Interviewer: A lysine on a helix of the target, an ACT domain-containing protein, hydrogen-bonds to the backbone of our nanobody's CDR3 loop.

The target sequence is: MQLKLLNEEFAVCKLARAEQVPWEAQFVFVGKTDEELSLVCPVESVPMECLQQERGWRCFRVEGPLNFTLVGILSKITGVLAERQIPVFAVSTFDTDYLLVRTDHLCQARKALELAGYTFV

The starting nanobody is: EVQLVESGGGLVQPGGSLTLSCAASGFTFSNFDFAWYRQAPGKKRELVAGIYDDGGTFYMDSVKGRFTISRDNAKNSVYLQMNSLRAEDTAVYYCAALGPDYDDEFYWGQGTLVTVSS

In silico complex, binder last:
């Protein structure tokens, strides 16, 4: 299975209002629930008036064709990282999964995944 | 120059045991992670087991409980203890090394043949 490291550094943010979402950015992940409005985007796109933000994330994208019938893809990747005590935050889209790790764990995360049989493109 | 030399392969009966060794040179051994891969005839190379620089290990389901990977930093060597061998374990076994830097790639040994046969 192939993973790609995205070039951008990401932030995870909590927003007050939908108007704050930076839709012009290349990567925008929005989660709206009955309790919060969450945003994941590149650090340079973070709105000035976030309620909270956590910077210092890098992102691996799962490459190649995924569909909803595939079993255990996230479980296996996050299991490898959990065994190495690497915190991970995941975002699933229609086509694939995105995995965020702290920048200071990036090398350790890549090495753990490569040793476990994942390749990086 | 990085070198990985596998040894210990051979012919063994089903239910038998074999120990593979991988002697490593040309780098700071203690900083590297290691894995054993195997390739059966007509099949793709597959991961068997791995060991991190801190000694943590993992195993594929097909070998869990039967195989044990270990490392000896003083001898610059990695081992694979294979117990309760089965015919489906027949393969060329490769030692693989992965360095500590972000962009490091695998180094591969030449392989050692394990044949499990009556």
């Amino acid at each position: 299975m192939q993973l790609k490291l995205l070039n951008e550094e990401f932030a995870v943010c909590k927003l007050a209002r939908a108007e704050q979402v930076p839709w012009e950015a290349q990567f925008v992940f929005v989660g709206k629930t009955d309790e919060e409005l969450s945003l994941v985007c590149p650090v340079e796109s973070v709105p000035m008036e976030c309620l909270q933000q956590e910077r210092g994330w890098r992102c691996f994208r799962v490459e190649g064709p995924l569909n909803f019938t595939l079993v255990g893809i996230l479980s296996k990747i996050t299991g490898v990282l959990a065994e190495r005590q690497i915190p991970v935050f995941a975002v699933s889209t229609f086509d694939t999964d995105y995995l965020l790790v702290r920048t200071d764990h990036l090398c350790q995360a890549r090495k753990a995944l490569e040793l476990a049989g994942y390749t990086f493109v | 120059e990085v070198q990985l030399v596998e040894s210990g392969g051979g012919l063994v009966q089903p239910g038998g045991s074999l120990t593979l060794s991988c002697a490593a040179s040309g780098f700071t051994f203690s900083n590297f992670d290691f894995a054993w891969y195997r390739q059966a005839p007509g099949k793709k190379r597959e991961l068997v087991a791995g060991i991190y620089d801190d000694g943590g290990t993992f195993y594929m389901d097909s070998v869990k409980g039967r195989f044990t990977i270990s490392r000896d930093n003083a001898k610059n060597s990695v081992y694979l203890q294979m117990n309760s061998l089965r015919a489906e374990d027949t393969a060329v076994y490769y030692c693989a090394a992965l360095g500590p830097d972000y962009d490091d790639e695998f180094y591969w040994g030449q392989g050692t043949l394990v044949t499990v046969s009556s």

What surrounds that lysine?

Designer: It is Lys111, numbering each chain sequentially rather than by an antibody scheme. Nearby, target Leu115 meets binder Asp33, Tyr52, Phe58 and Phe106, while target Arg84 forms a salt bridge with binder Asp54. Every structure and binding outcome here is computed, not measured.

Interviewer: Each round is compared with the baseline, the best design so far. What comes of changing binder Thr57 to Arg and Tyr102 to Ile together?

Designer: Thr57, in CDR2, has no lasting target contact. Tyr102, in CDR3, lies against target Leu5, Leu106, Cys107 and Arg110, hydrogen-bonding to Arg110 and, through its backbone, to Arg110 and Lys111. Predicted affinity rises, and both replacements enter the baseline. Arg57 stays clear of the target, while Ile102 keeps Leu106, Cys107 and Arg110 but loses Leu5 and the hydrogen bonds. These contacts don't explain the gain, and neither replacement can take sole credit.

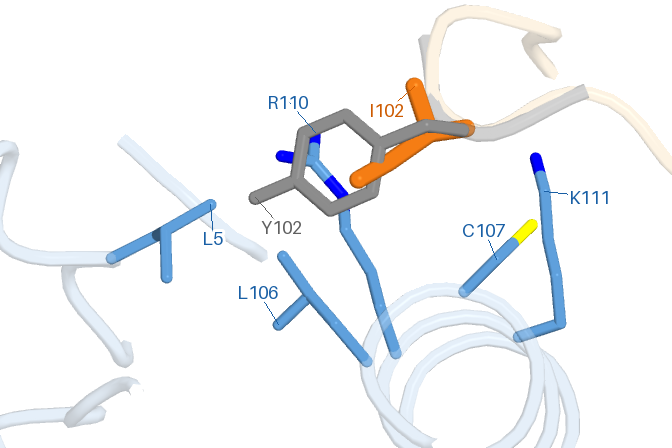
Tyr102 to Ile, with the old side chain gray, the new one orange, and target Leu5, Leu106, Cys107, Arg110 and Lys111 blue. Throughout, dashed lines are the polar contacts of just the one model drawn; only those that persist from model to model count as bonds in the text.

Interviewer: What about binder Tyr59 to His?

Designer: This CDR2 tyrosine makes no persistent contact with the target. The replacement is predicted to be advantageous and is kept. His59 makes none either, so any benefit is presumably indirect.

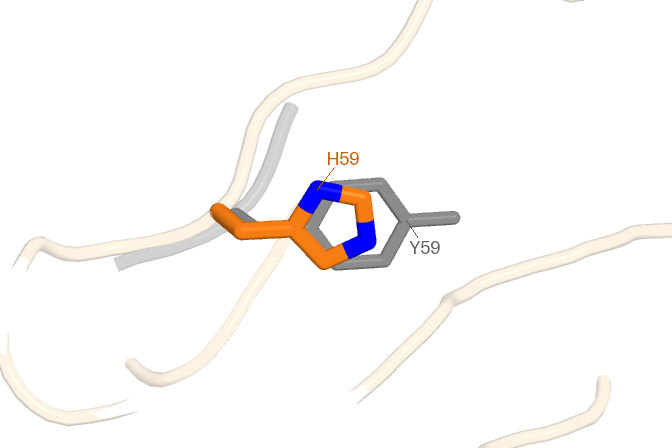
Tyr59 to His, with no target residue near enough to draw.

Interviewer: And binder Tyr52 to Phe?

Designer: Tyr52, in CDR2, rests against target Arg84, Ala112 and Leu115. Predicted binding is sharply reduced, so tyrosine stays. Phe52 keeps those partners and adds Glu83, and binder Ala35 and Leu98 reach Leu115. However, binder Ile102 leaves target Leu106, and binder Asp104 loses its backbone bond to Lys111. Removing the hydroxyl may shift how this particular baseline sits.

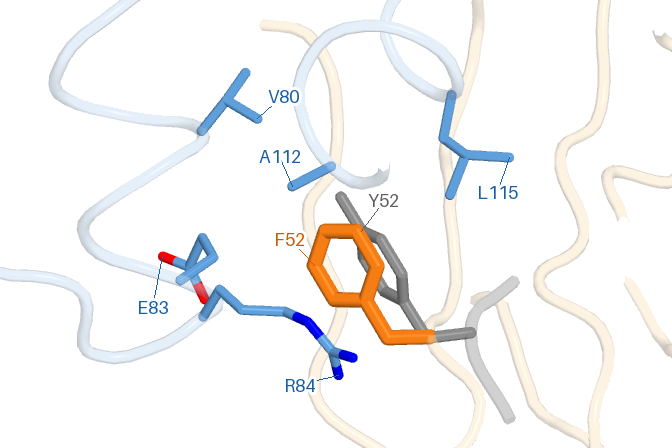
Tyr52 to Phe beside target Val80, Glu83, Arg84, Ala112 and Leu115.

Interviewer: How does binder Asp33 to His fare?

Designer: Asp33, in CDR1, touches target Leu115. The change is expected to help, and His33 joins the baseline. It contacts both Lys111 and Leu115, and binder Ile102 gains backbone hydrogen bonds to target Arg110 and Lys111. A largely neutral ring probably suits the leucine and the lysine's hydrocarbon stem better than a carboxylate does.

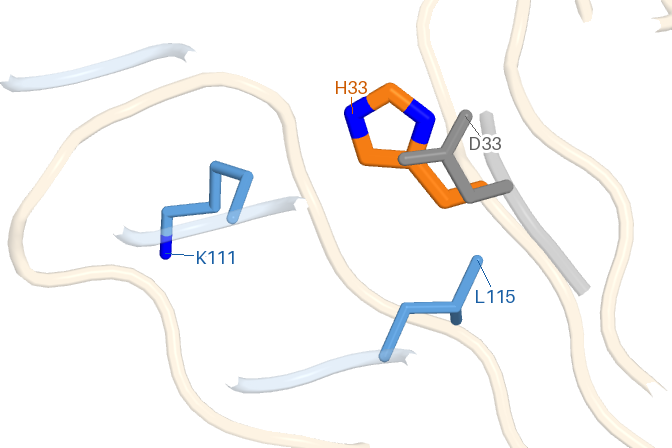
Asp33 to His beside target Lys111 and Leu115.

Interviewer: What happens with Pro100 to Tyr in CDR3?

Designer: Pro100 only grazes target Cys107 and Lys111. Predicted affinity falls steeply, and proline is retained. Tyr100 engages them no more closely, while binder His33 loses Lys111 and binder Ile102 loses its backbone bond to Arg110. Proline's rigidity may hold the loop in a useful shape.

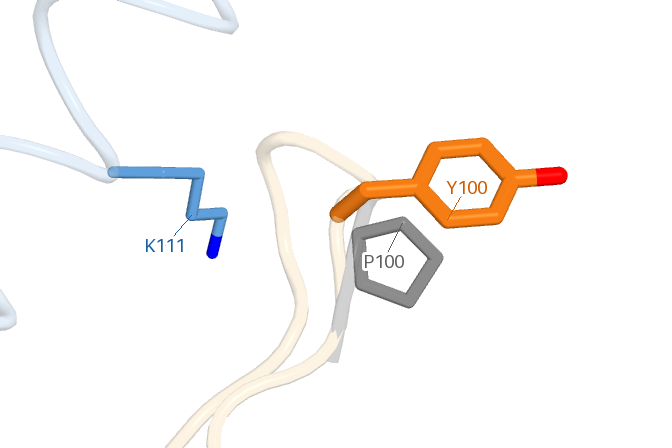
Pro100 to Tyr near target Lys111.

Interviewer: Back in CDR2, what does Tyr52 to Gln do?

Designer: It removes the ring lying against target Arg84, Ala112 and Leu115, and is predicted to be very damaging, so it is dropped. Gln52 keeps those neighbours and hydrogen-bonds to Arg84 and the backbone of target Gln108. Yet binder Ile102 and Asp104 lose their backbone bonds to Lys111. New polar bonds apparently cannot substitute for a broad aromatic face.

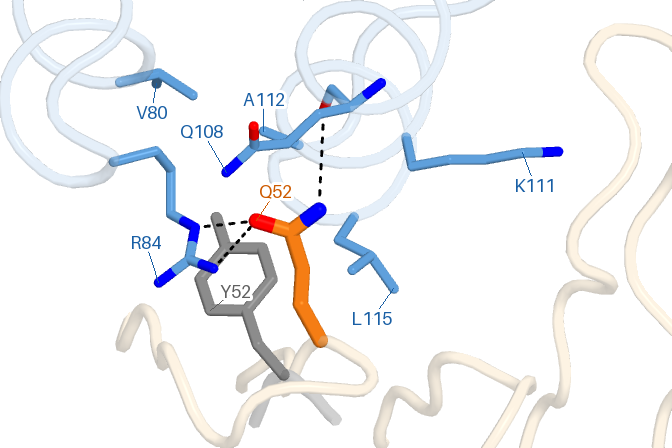
Tyr52 to Gln among target Val80, Arg84, Gln108, Lys111, Ala112 and Leu115.

Interviewer: And binder Gly99 to Ala?

Designer: Gly99, in CDR3, just brushes target Lys111. Alanine is expected to hurt badly and is not adopted. Its backbone bonds to Lys111 and binder Leu98 reaches Leu115, but Lys111 loses its contact with binder His33 and its bond to binder Ile102. The loop may need a backbone conformation that glycine adopts most easily.

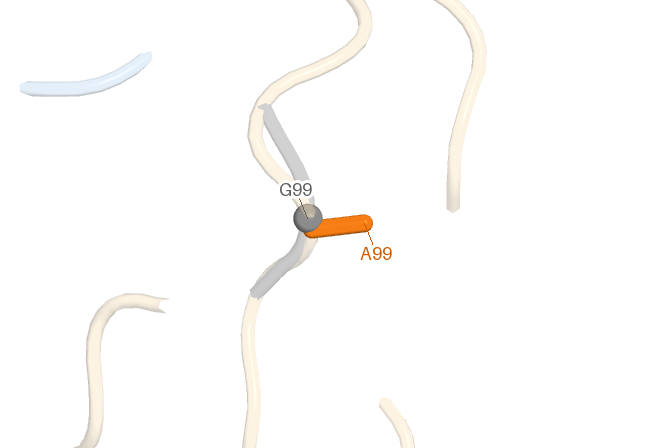
Gly99 to Ala, with no target residue within drawing range.

Interviewer: What about Asp101 to Glu, in the same loop?

Designer: Asp101 hydrogen-bonds through its backbone to target Lys111. Predicted binding is essentially unchanged, so the baseline stands. Glu101 preserves both the bond and the negative charge, which probably makes the extra length unimportant.

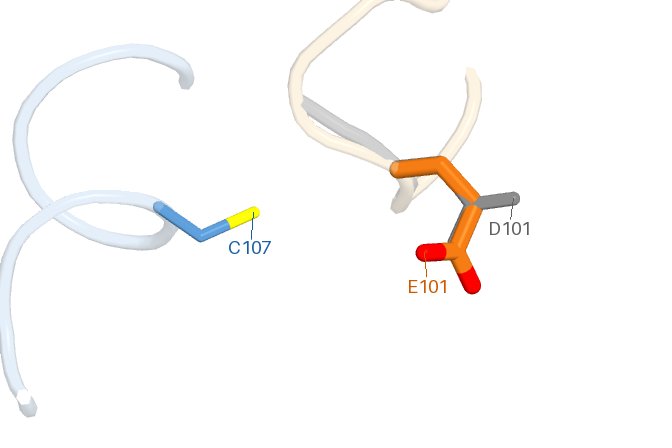
Asp101 to Glu near target Cys107.

Interviewer: What does binder Tyr52 to Phe do now that His33 is present?

Designer: Tyr52 still sits against target Arg84, Ala112 and Leu115. This time phenylalanine is predicted to be tolerated, though it is not carried forward. It keeps the same partners, and a backbone bond to Lys111 passes from binder Ile102 to Gly99, while Asp104's survives. The cost of losing the hydroxyl seems to depend on the residue at position 33.

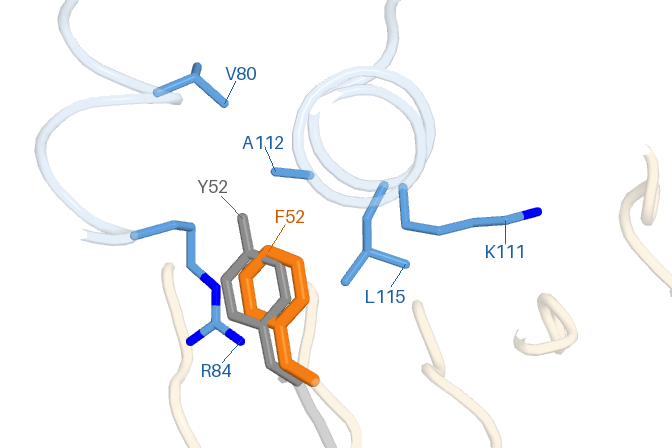
Tyr52 to Phe beside target Val80, Arg84, Lys111, Ala112 and Leu115.

Interviewer: How about binder Ile102 to Glu?

Designer: Ile102 now nestles against target Leu106 and Arg110, with backbone bonds to Arg110 and Lys111. Predicted affinity falls, so isoleucine remains. Glu102 merely skims Cys107, Arg110 and Lys111. Binder His33 loses Lys111, although Gly99 gains a backbone bond to it. Despite the positive charges nearby, this spot appears to prefer nonpolar bulk.

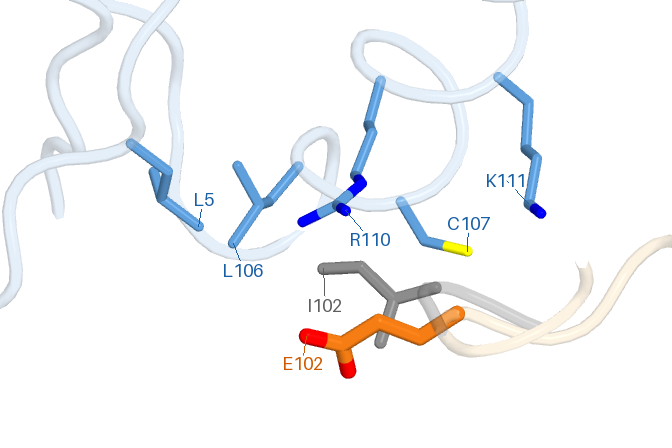
Ile102 to Glu with target Leu5, Leu106, Cys107, Arg110 and Lys111.

Interviewer: What follows from Asp54 to Gln in CDR2?

Designer: Asp54 makes the salt bridge to target Arg84. Predicted binding is greatly reduced, and aspartate stays. Gln54 hardly reaches Arg84, and binder Ile102 loses its backbone bond to Arg110. The likely cause is that a neutral amide cannot replace the charge pairing.

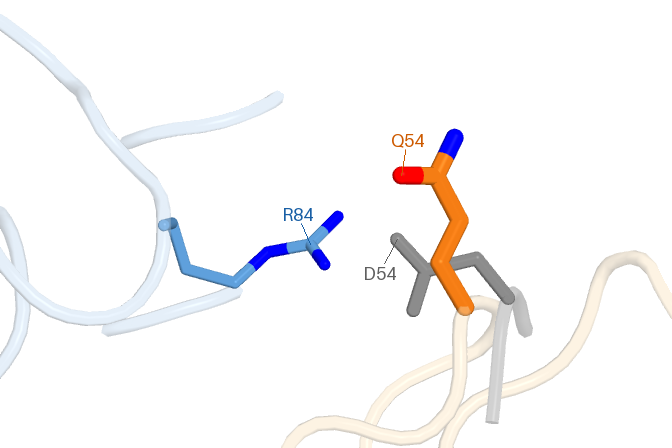
Asp54 to Gln beside target Arg84.

Interviewer: And binder Gly56 to Tyr?

Designer: This CDR2 glycine has only glancing contact with target Arg84. Predicted affinity holds about level, leaving the baseline as it is. Tyr56 lies against target Glu83 and hydrogen-bonds to it, and binder Asp53 gains a salt bridge to Arg84. Those gains may be offset as binder His33 loses Lys111 and Ile102 loses its backbone bond to Arg110.

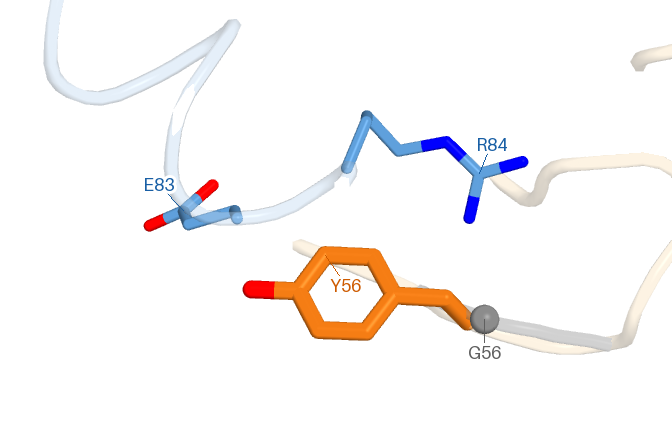
Gly56 to Tyr beside target Glu83 and Arg84.

Interviewer: What about Gly56 to Phe?

Designer: From the same glycine at the fringe of Arg84, predicted binding is again about unchanged, and glycine is kept. Phe56 touches target Glu83, while binder His33 loses Lys111. There seems to be room for a ring here, but little reward.

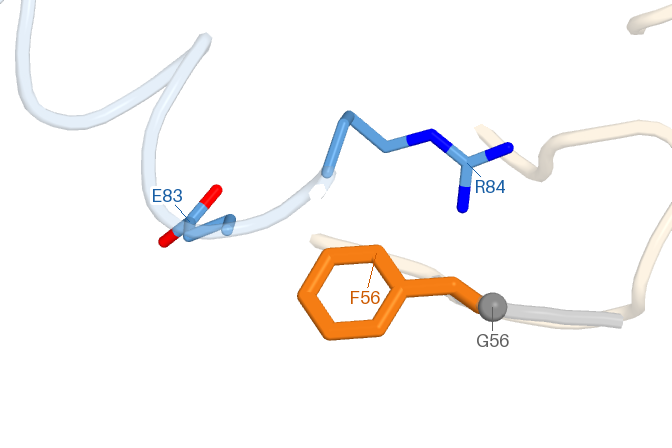
Gly56 to Phe beside target Glu83 and Arg84.

Interviewer: How does the round with binder Asp101 to Ile go?

Designer: Asp101's contact is its backbone bond to target Lys111. Isoleucine is predicted to be severely damaging and is discarded. That bond persists and binder Gly99 gains another, but Ile102 and Asp104 lose theirs to Lys111. Since glutamate is tolerated, the loop may need a negative or polar residue here, or may be distorted by branching close to the backbone.

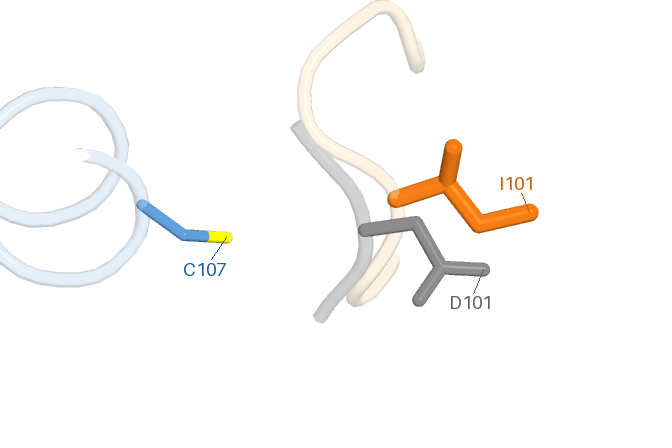
Asp101 to Ile near target Cys107.

Interviewer: And binder Asp54 to Trp?

Designer: Asp54 pairs with target Arg84. Predicted affinity falls a long way, so the baseline holds. The variant has no reliable modelled placement, leaving its contacts unknown. Loss of the charge would fit the glutamine result, and bulk may add to the problem.

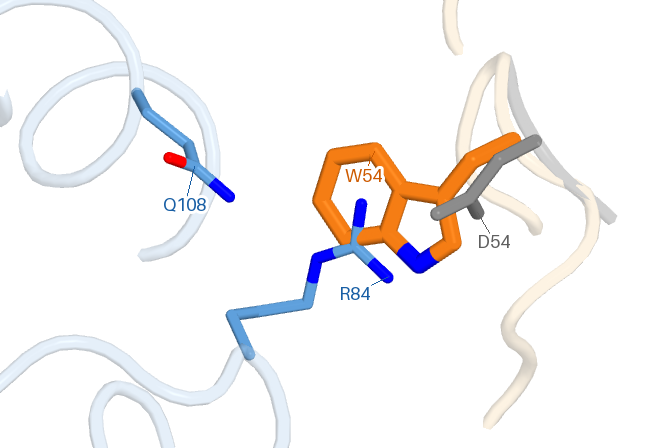
Asp54 to Trp, laid onto the earlier design's pose, with target Arg84 and Gln108.

Interviewer: What does Ala35 to Val do in CDR1?

Designer: Ala35 sits at the very edge of target Leu115. Valine is predicted to be tolerated, without displacing the baseline. Binder Val35 and Leu98 both meet Leu115, and Gly99 bonds to Lys111. Meanwhile binder Phe58 loses target Ala116, and Ile102 and Asp104 lose their Lys111 bonds, so the changes plausibly cancel.

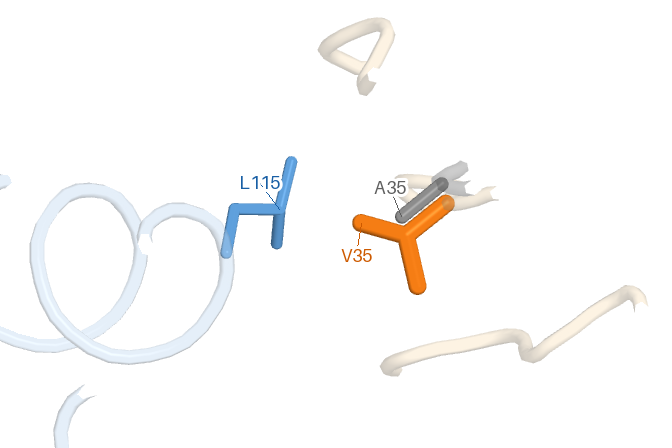
Ala35 to Val beside target Leu115.

Interviewer: And Gly50 to Ser in CDR2?

Designer: Gly50 scarcely contacts target Leu115. There is little change in predicted binding, and serine is not taken up. Ser50 touches Leu115 and hydrogen-bonds to its backbone, and binder Leu98 gains that leucine as Phe58 loses it. Target Lys111 gains a bond to binder Gly99 but loses those to Ile102 and Asp104. It looks like another even trade.

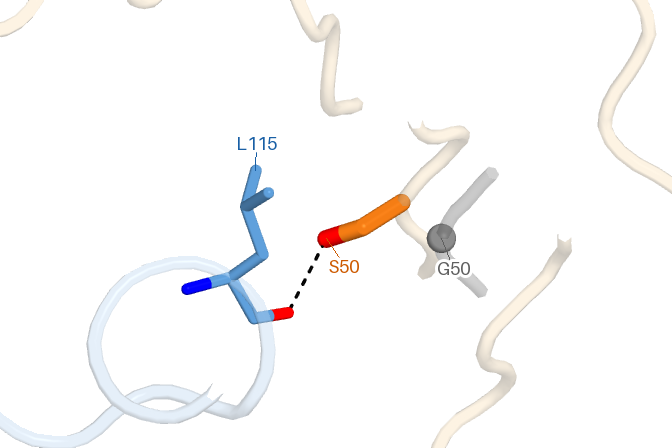
Gly50 to Ser beside target Leu115.

Interviewer: What about binder His33 to Gly together with Gly99 to Ser?

Designer: His33 lies against target Lys111 and Leu115, and Gly99 lightly touches Lys111. The pair is expected to hurt greatly, so neither is kept. No trustworthy arrangement of the complex emerges. Losing the ring or constraining the loop could each contribute, but this round cannot separate them.

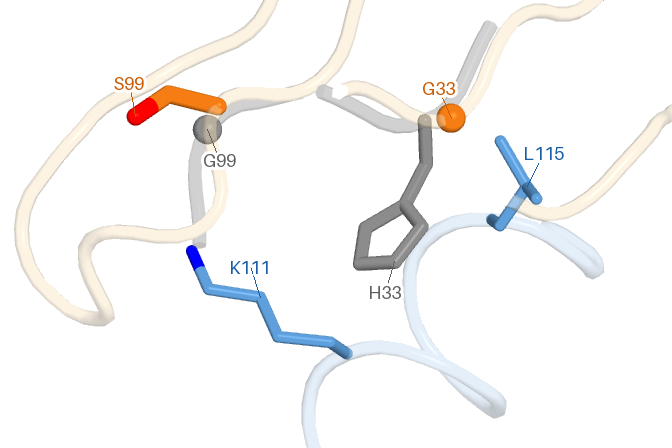
His33 to Gly and Gly99 to Ser with target Lys111 and Leu115.

Interviewer: And binder Gly99 to Asp?

Designer: Gly99 has just that faint contact with target Lys111. Predicted binding is strongly reduced, and glycine stays. The variant cannot be placed with confidence, so contacts offer no explanation. Taken with alanine, it suggests that this position accepts side chains poorly, even one opposite in charge to the lysine.

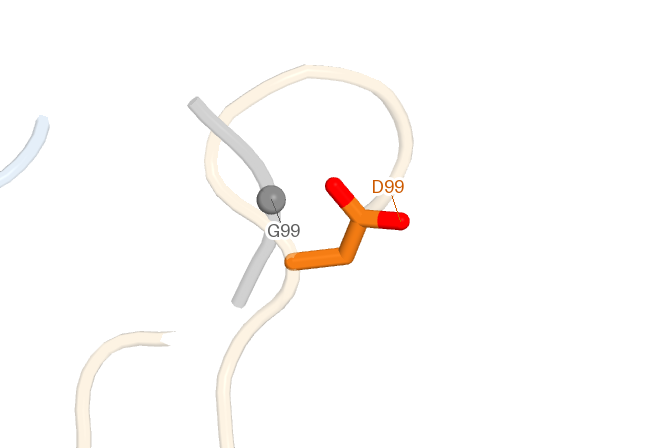
Gly99 to Asp, with no target residue close enough to show.

Interviewer: Which design comes out best overall?

Designer: The one carrying Asp33 to His, Thr57 to Arg, Tyr59 to His and Tyr102 to Ile. Its predicted binding is much improved over the start, and its interface is modelled with confidence.

Its sequence is: EVQLVESGGGLVQPGGSLTLSCAASGFTFSNFHFAWYRQAPGKKRELVAGIYDDGGRFHMDSVKGRFTISRDNAKNSVYLQMNSLRAEDTAVYYCAALGPDIDDEFYWGQGTLVTVSS

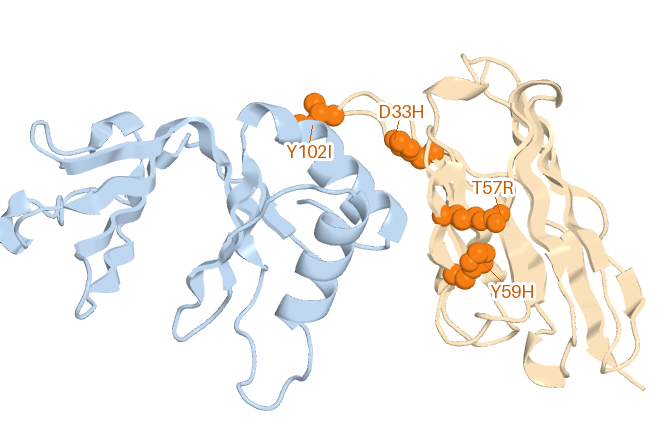
The whole final complex, with the target pale blue, the binder pale orange, and side chains that differ from the start as orange spheres.

Interviewer: So what does this target want from a binder?

Designer: The predictions favor a CDR3 that offers target Lys111 its backbone at positions 101, 102 and 104. That goes with glycine at 99, proline at 100, an acidic residue at 101, and a nonpolar side chain such as isoleucine at 102, against target Leu106 and Arg110.

Around target Leu115 they favor rings, with histidine at binder position 33 and an aromatic at 52, where tyrosine is safer than phenylalanine. Binder Leu47, Phe58, Leu98 and Phe106 complete the cover over target Lys111, Glu114, Leu115 and Ala116, though no round varies them. Target Arg84 is best met by aspartate at 54. Binder Arg57 and His59 are retained without a clear interface role.

The predictions argue against removing the charge at 54, adding a side chain at 99, or placing glutamine at 52, tyrosine at 100, isoleucine at 101 or glutamate at 102. Extra contacts from 35, 50 or 56 bring no predicted gain, so a new contact should be weighed against those lost elsewhere.